Substitutions in a minibinder against a YD repeat-containing protein

The surface this binder covers has two characters. One part is a helical stretch rich in small and hydrophobic side chains, and the other is a patch of strands and loops carrying several charges. It belongs to a YD repeat-containing protein from Mucilaginibacter gracilis, and the sequence used may be a single domain of that protein. All structures and binding effects here are computed, not measured, and may be mistaken.

Target sequence: MALALTIGVAGAFATKAASHKSTAGVNYYWYDPSTGALLDPASSPTPPNGCPDEGTIECARGFVNQTDNPQGDTPDRIVNKLN

Starting binder, a helical protein of 94 residues: SNEDKEIEFLVKKILYLLRDKELREKFINFIKAVLNSKSDEEYVRAYYKFRSILSSLFIKHFPEDLEIFRKYFRSPKSMEKVFIKVIEEYEKLA

The predicted pose of the binder on its target:
């Protein structure tokens, strides 16, 4: 479907965005994808230093809850780095 | 304002990229994921998934603009401002 339904879409999107005012509060435990090491004992919405969230190379794996299998479990967020 | 000009700049770049059918399909899926999200986690995940796609395209087509992209694509809150304007402008072109 083309975006011909867009009169309602922009409004609906803006209304939905307003209902999520506190989205900066989603915290992740960040893990190294190559070693599985937890990069910081505290969870954070901010990815680790050196992970700019650009490119195609996985830099860090984010989990809302800590995991025993960070390399095998599906992460809640992936942050990339440049080649 | 400088912010308004930078956001307008990014919106134009994203609209240019949306000329590609495959990206339009992913953009529609992103909008659906946002509108259908049932939690903050699902909402935030939808934004970062599409951000990853756009980041790769900016690296490929507009590498000189990555600094401006990063400034406004740091969080769902900042991305909301950009995407609302992209949808509004896309509606005008339809």
């Amino acid at each position: 479907m083309a975006l011909a339904l867009t009169i309602g879409v922009a409004g609906a999107f803006a209304t939905k965005a307003a209902s999520h005012k506190s989205t900066a509060g989603v915290n992740y435990y960040w893990y190294d994808p190559s070693t599985g090491a937890l990069l910081d004992p505290a969870s954070s919405p901010t990815p680790p230093n050196g992970c700019p969230d650009e490119g195609t190379i996985e830099c860090a794996r984010g989990f809302v809850n800590q995991t025993d299998n960070p390399q095998g479990d599906t992460p809640d967020r992936i942050v990339n780095k440049l080649n | 304002s400088n912010e308004d000009k930078e956001i307008e700049f990014l919106v134009k770049k994203i609209l240019y990229l949306l000329r590609d059918k495959e990206l339009r399909e992913k953009f529609i899926n992103f909008i659906k994921a946002v509108l259908n999200s049932k939690s903050d986690e699902e909402y935030v995940r939808a934004y970062y998934k599409f951000r990853s796609i756009l980041s790769s395209l900016f690296i490929k087509h507009f590498p000189e603009d990555l600094e401006i992209f990063r400034k406004y694509f740091r969080s769902p809150k900042s991305m909301e401002k950009v995407f609302i304007k992209v949808i509004e402008e896309y509606e005008k072109l339809a």

At the start, the binder's Phe30, Val34, Tyr47, Phe83, Ile84 and Ile87 gather around the target's Phe13. The binder's third helix extends to the charged patch, where its Arg45 and Arg51 form salt bridges with the target's Asp76 and Asp53, respectively. Each design is made from the best one so far, called the reference, and compared with it. The starting binder is the first reference.

Incorporating Arg74 to Lys is predicted to leave affinity about the same. This binder residue lies in a loop, and neither side chain makes steady contact with the target. The positive charge is kept and no interaction is traded, so the reference stays.

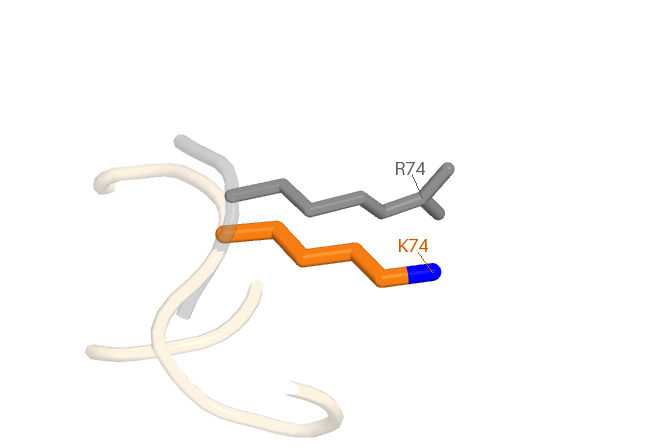
Arg74 to Lys, with no target residue near enough to draw; close-ups show the old side chain in gray, the new one in orange and target residues in blue. Here and below, any dashes link polar atoms that lie close in one sampled model; the text counts only contacts that most of the models share.

Predicted binding, given Ser78 to Gly, stays level. The position is in the binder's fifth helix and has no lasting contact with the target before or after. Glycine can destabilize a helix, but no cost is apparent here. The substitution is not kept.

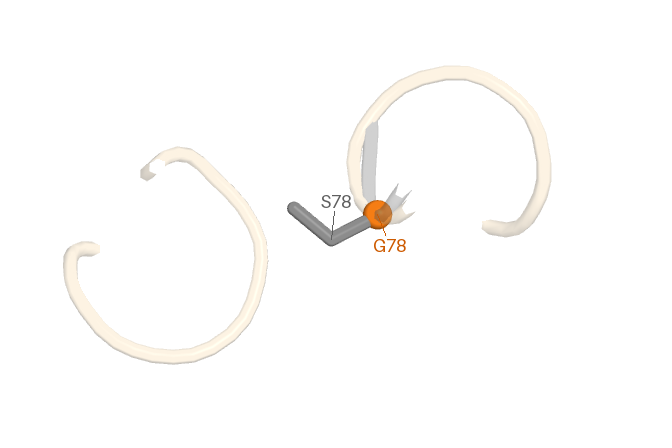
Ser78 to Gly, with no target residue close enough to be shown.

Put simply, Tyr47 to Phe makes the modelled binder stick about as tightly as before. From the third helix, either ring rests against the target's Phe13. The ring therefore seems to do the work, with little help from the hydroxyl. The reference retains tyrosine.

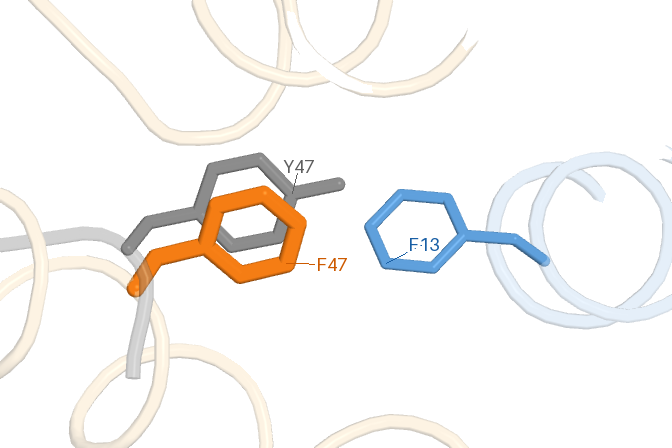
Tyr47 to Phe beside the target's Phe13.

Introducing Leu35 to Tyr is expected to reduce affinity. Leucine, in the binder's second helix, packs against the target's Ala12, whereas tyrosine only grazes the target's Lys16. The binder's Ile31 gains contact with Phe13, but its Tyr43 loses contact with Lys16. A long, flat ring probably fits this spot less well than a branched aliphatic side chain, and leucine stays.

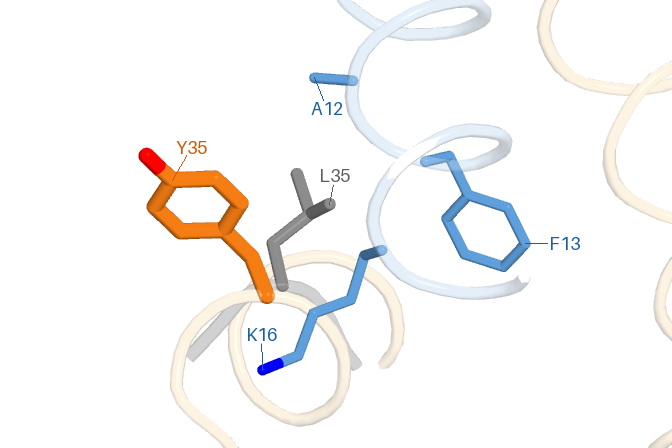
Leu35 to Tyr with the target's Ala12, Phe13 and Lys16.

With Arg51 to Lys and Arg74 to Lys together, computed binding holds roughly steady. Arg51, in the third helix, packs against the target's Asp53, forms a salt bridge with it and hydrogen bonds to its backbone. Lysine preserves only the salt bridge, while position 74 again has no steady partner. In this reference the charge at 51 appears to be enough. Neither substitution is carried forward.

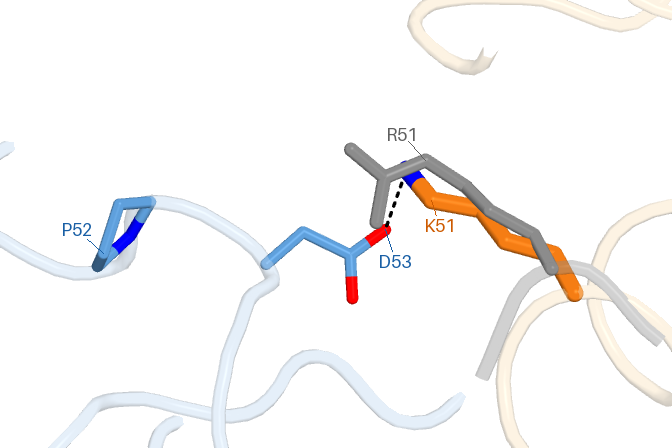
Arg51 to Lys near the target's Pro52 and Asp53.

Glu91 to Met leaves the binder's predicted grip much as it was. Near the end of the fifth helix, glutamate lies against the target's Thr6, and methionine lies against Val9 instead. A hydrophobic partner suits methionine, but exchanging one peripheral contact for another seems to bring no net benefit. The reference is unchanged.

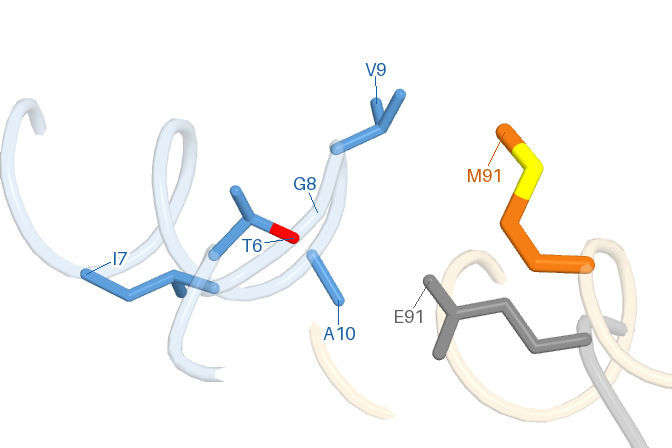
Glu91 to Met alongside the target's Thr6 through Ala10.

Incorporating Ile59 to Val is not expected to alter affinity appreciably. Isoleucine, in the third helix, touches the target's Glu54 and Leu82, and the shorter valine reaches only Leu82. This suggests that the contact with Glu54 contributes little. Isoleucine remains.

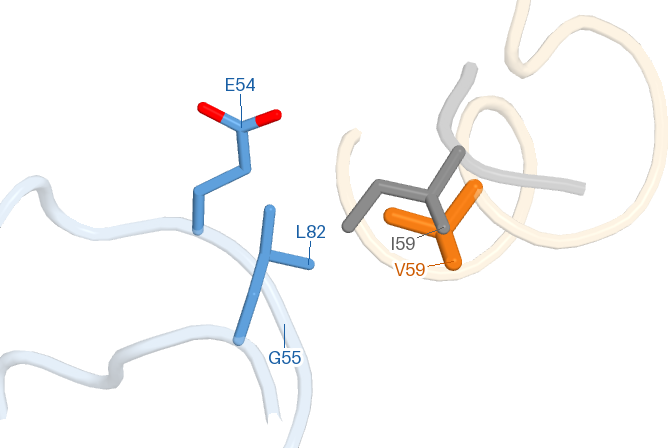
Ile59 to Val with the target's Glu54, Gly55 and Leu82.

Predicted binding, given Glu80 to Lys, drops. Glutamate in the binder's fifth helix rests on the target's Ala17. With lysine, the complex cannot be placed with confidence, so its contacts cannot be interpreted. Reversing the charge might be unfavorable near a target helix that carries Lys16, but that is conjecture. Glutamate is retained.

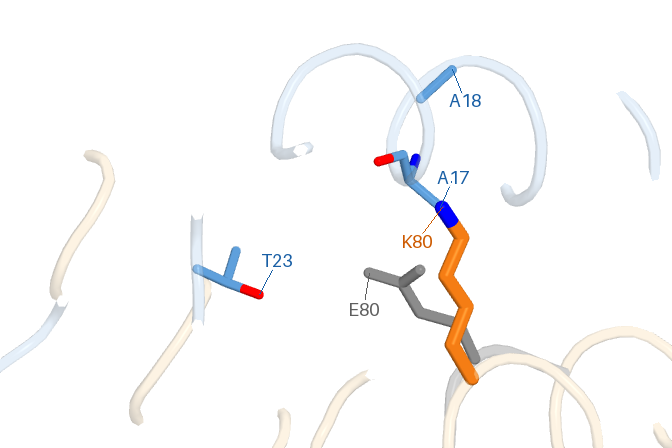
Glu80 to Lys, with the variant laid onto the earlier design's pose, near the target's Ala17, Ala18 and Thr23.

In the model, Ile59 to Tyr makes the binder stick about as well as before. Like valine, tyrosine keeps the contact with the target's Leu82 and gives up the one with Glu54. Both a smaller and a larger side chain are tolerated, which suggests a position with room to spare. The reference keeps isoleucine.

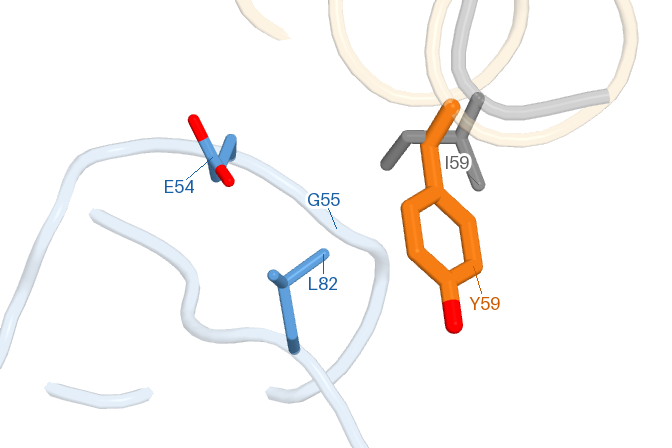
Ile59 to Tyr with the target's Glu54, Gly55 and Leu82.

Incorporating Lys49 to Arg and Ser52 to Asp is predicted to boost affinity. Both lie in the third helix. Lys49 has no steady partner, whereas arginine forms a salt bridge with the target's Asp76. Ser52 only brushes the target's Asn80, whereas aspartate packs against its Ile78 and hydrogen bonds to that residue's backbone. An exposed strand backbone offers polar groups that side chains like these can satisfy.

The neighbors also adjust. The binder's Arg51 gives up its packing and backbone hydrogen bond at Asp53, bonds to the backbone of Ile78, and comes near the like charge of the target's Arg77. The binder's Ile59 gains contact with Thr56, and its Arg70 loses a salt bridge to Glu54. The gain plausibly comes from closer engagement of the target's strand, though it cannot be assigned to either substitution alone. This design becomes the reference.

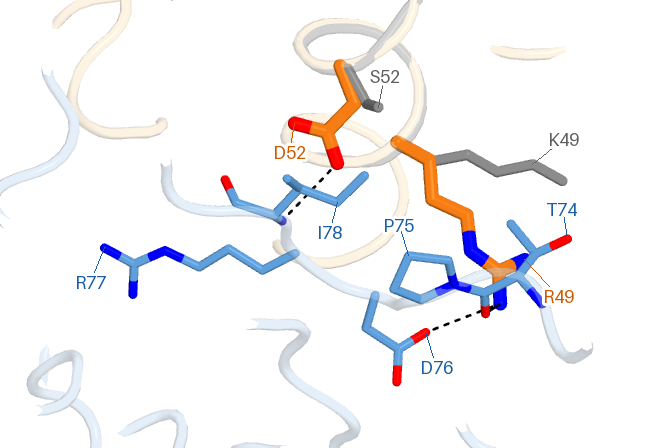
Lys49 to Arg and Ser52 to Asp, with the old binder laid onto the new pose, beside the target's Thr74 through Ile78.

With Val34 to Asp and Lys77 to Val, predicted binding falls sharply. Position 34, in the second helix, still touches the target's Phe13, but now puts a carboxylate in a hydrophobic cluster, where shedding water is costly. In the fifth helix, the binder's Lys77 hydrogen bonds to the backbone of the target's His20, which a valine side chain cannot do. The binder's Ile31 and Glu88 also lose their contacts with Val9 and Ala10, respectively. Either substitution could be responsible, and both are discarded.

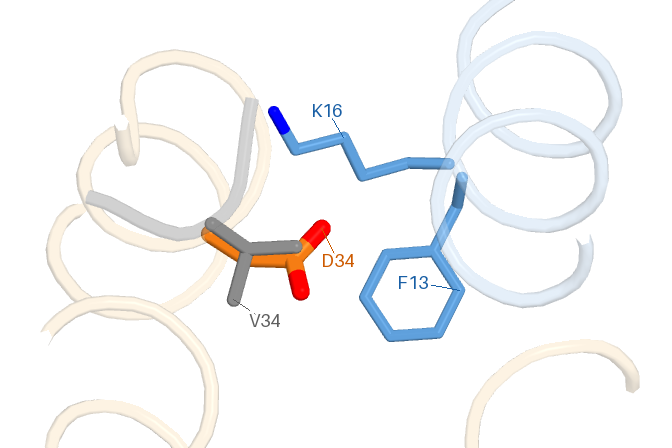
Val34 to Asp near the target's Phe13 and Lys16.

Put simply, Ser55 to Arg makes the modelled binder stick much more tightly. Serine, in the third helix, has no steady contact with the target. Arginine reaches across to form a salt bridge with the target's Asp53 and a hydrogen bond to the backbone of Ile78. Its length and charged, hydrogen-donating tip seem well suited to spanning the acidic loop and the strand. The gain comes despite lost contacts between the binder's Ile31, Arg70 and Arg74 and the target's Val9, Gly55 backbone and Glu54, respectively. This design is the new reference.

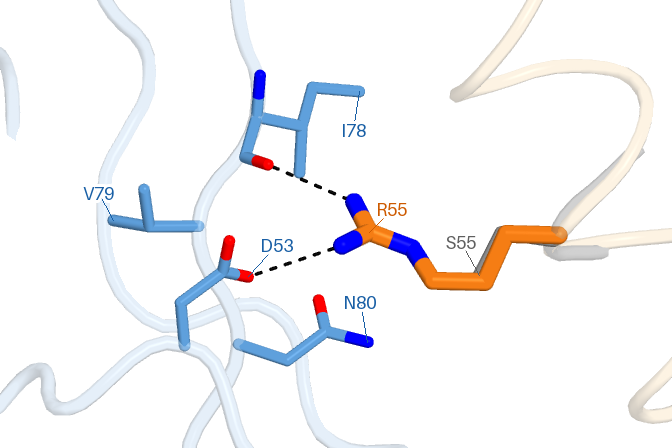
Ser55 to Arg with the target's Asp53, Ile78, Val79 and Asn80.

Incorporating Arg55 to Phe is expected to reduce affinity greatly. The ring settles against the target's Thr56 but can replace neither the salt bridge to Asp53 nor the hydrogen bond to Ile78. The binder's Asp52 also loses its bond to the Ile78 backbone, and its Glu88 leaves Ala10. New polar contacts from the binder's Arg74 to Asp53 and Glu54 do not appear to compensate. Bulk alone seems insufficient at 55, and arginine stays.

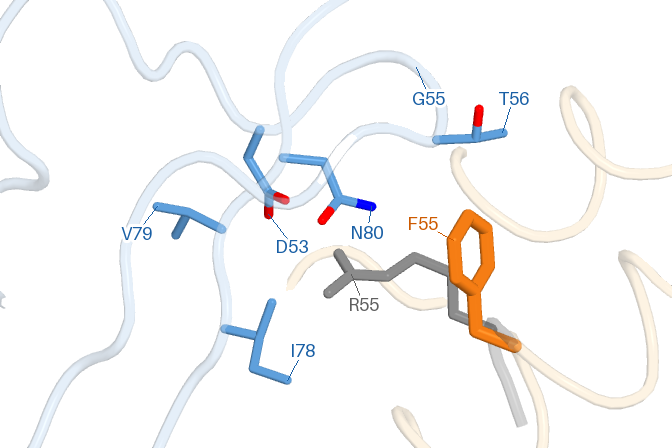
Arg55 to Phe among the target's Asp53, Gly55, Thr56, Ile78, Val79 and Asn80.

Computed binding, given Arg49 to Tyr, declines. Both side chains lie against the target's Thr74, but only arginine forms the salt bridge with Asp76. The binder's Arg45 picks up a contact with the target's Val64, apparently too little to offset the loss. This supports a role for the charge pairing at 49, although it does not show how the earlier gain divides between 49 and 52. Arginine is kept.

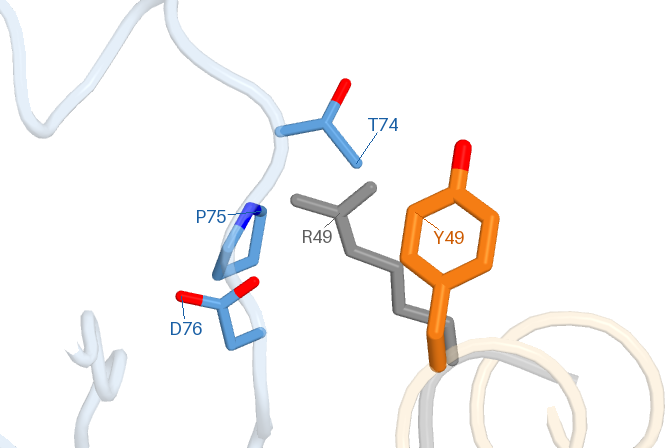
Arg49 to Tyr beside the target's Thr74, Pro75 and Asp76.

Arg55 to Tyr loosens the binder's predicted hold on the target. Tyrosine hydrogen bonds to the backbone of the target's Gly55, but arginine's links to Asp53 and Ile78 are gone, and the binder's Arg51 also loses its bond to the Ile78 backbone. The penalty is smaller than with phenylalanine, perhaps because the hydroxyl finds a polar partner. The reference is unchanged.

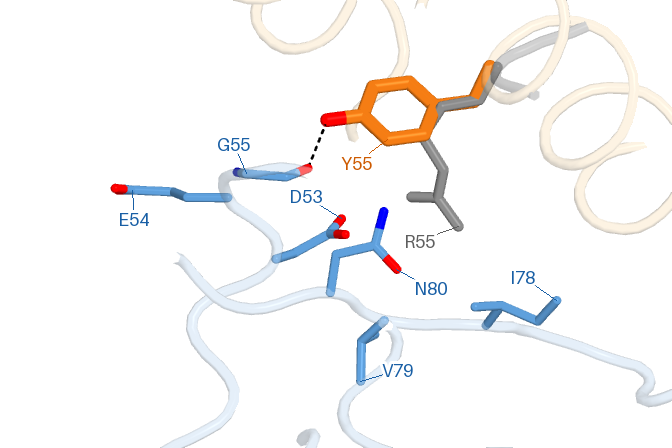
Arg55 to Tyr with the target's Asp53 through Gly55 and Ile78 through Asn80.

Incorporating Phe83 to Tyr is predicted to raise affinity. From the fifth helix, both rings pack against the target's Phe13, and the added hydroxyl has no evident partner on the target. Elsewhere, the binder's Arg49 gains a hydrogen bond to the backbone of Pro75, and its Pro76 comes to rest on Thr23. A subtle reseating of the binder may be involved, but the local contacts do not explain the gain. This design becomes the reference.

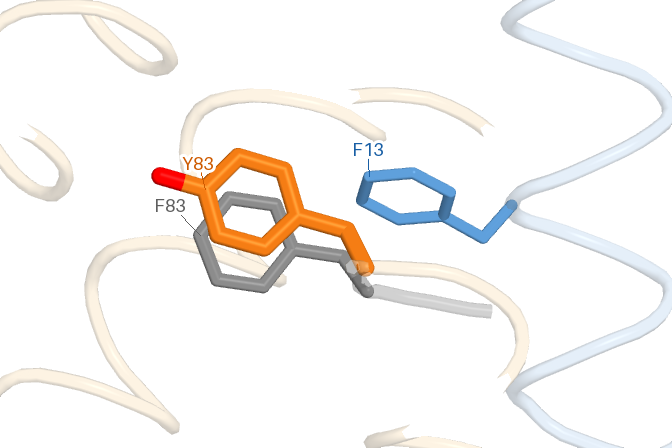
Phe83 to Tyr beside the target's Phe13.

Predicted binding, given Arg51 to Lys, drops. Lysine keeps the salt bridge to the target's Asp53 and is no longer close to the like charge of Arg77, but it loses the hydrogen bond to the Ile78 backbone. The same substitution was neutral alongside Arg74 to Lys in the starting binder, where Arg51 did not make that bond. Arginine's broader tip probably matters more now that it serves both loop and strand, so a tolerated substitution may stop being tolerated as its surroundings change. Arginine remains.

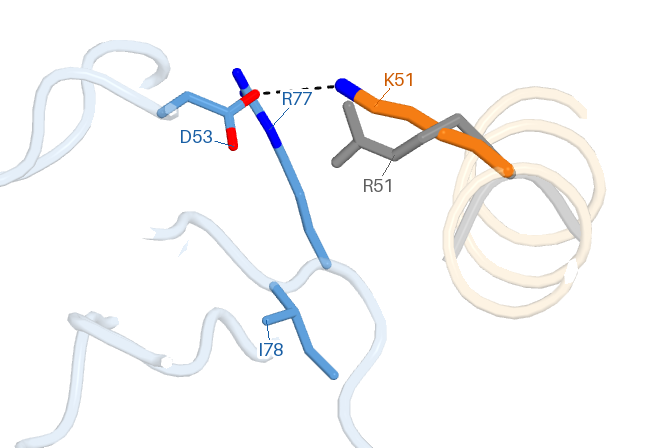
Arg51 to Lys with the target's Asp53, Arg77 and Ile78.

The best design overall carries Lys49 to Arg, Ser52 to Asp, Ser55 to Arg and Phe83 to Tyr. It is predicted to bind far better than the starting binder, and its interface is modelled with confidence.

Final sequence: SNEDKEIEFLVKKILYLLRDKELREKFINFIKAVLNSKSDEEYVRAYYRFRDILRSLFIKHFPEDLEIFRKYFRSPKSMEKVYIKVIEEYEKLA

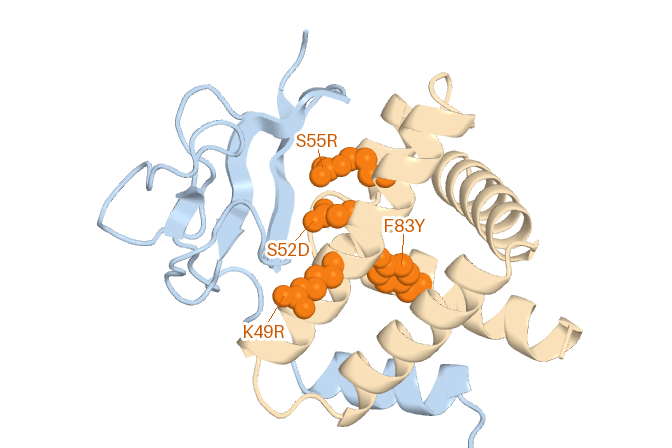
The whole final complex, with the target in pale blue, the binder in pale orange and the side chains that differ from the start as orange spheres.

On this target, the predictions favor a hydrophobic cradle for Phe13, built from binder positions 30, 34, 47, 83, 84 and 87. Either aromatic ring serves at 47, tyrosine is preferred to phenylalanine at 83, and leucine is preferred to tyrosine at 35, against the target's Ala12. At the charged patch, they favor arginine at binder position 49 to pair with the target's Asp76, and arginines at 51 and 55 to link Asp53 with the backbone of Ile78. Aspartate at 52 engages that same backbone, though it was tested only together with Arg49.

The predictions argue against aromatic rings at binder positions 49 and 55, lysine at 80, lysine at 51 once arginine there reaches the strand, and the combination of aspartate at 34 with valine at 77. Positions 59, 74, 78 and 91 tolerate the substitutions tried in the starting binder but show no predicted gain.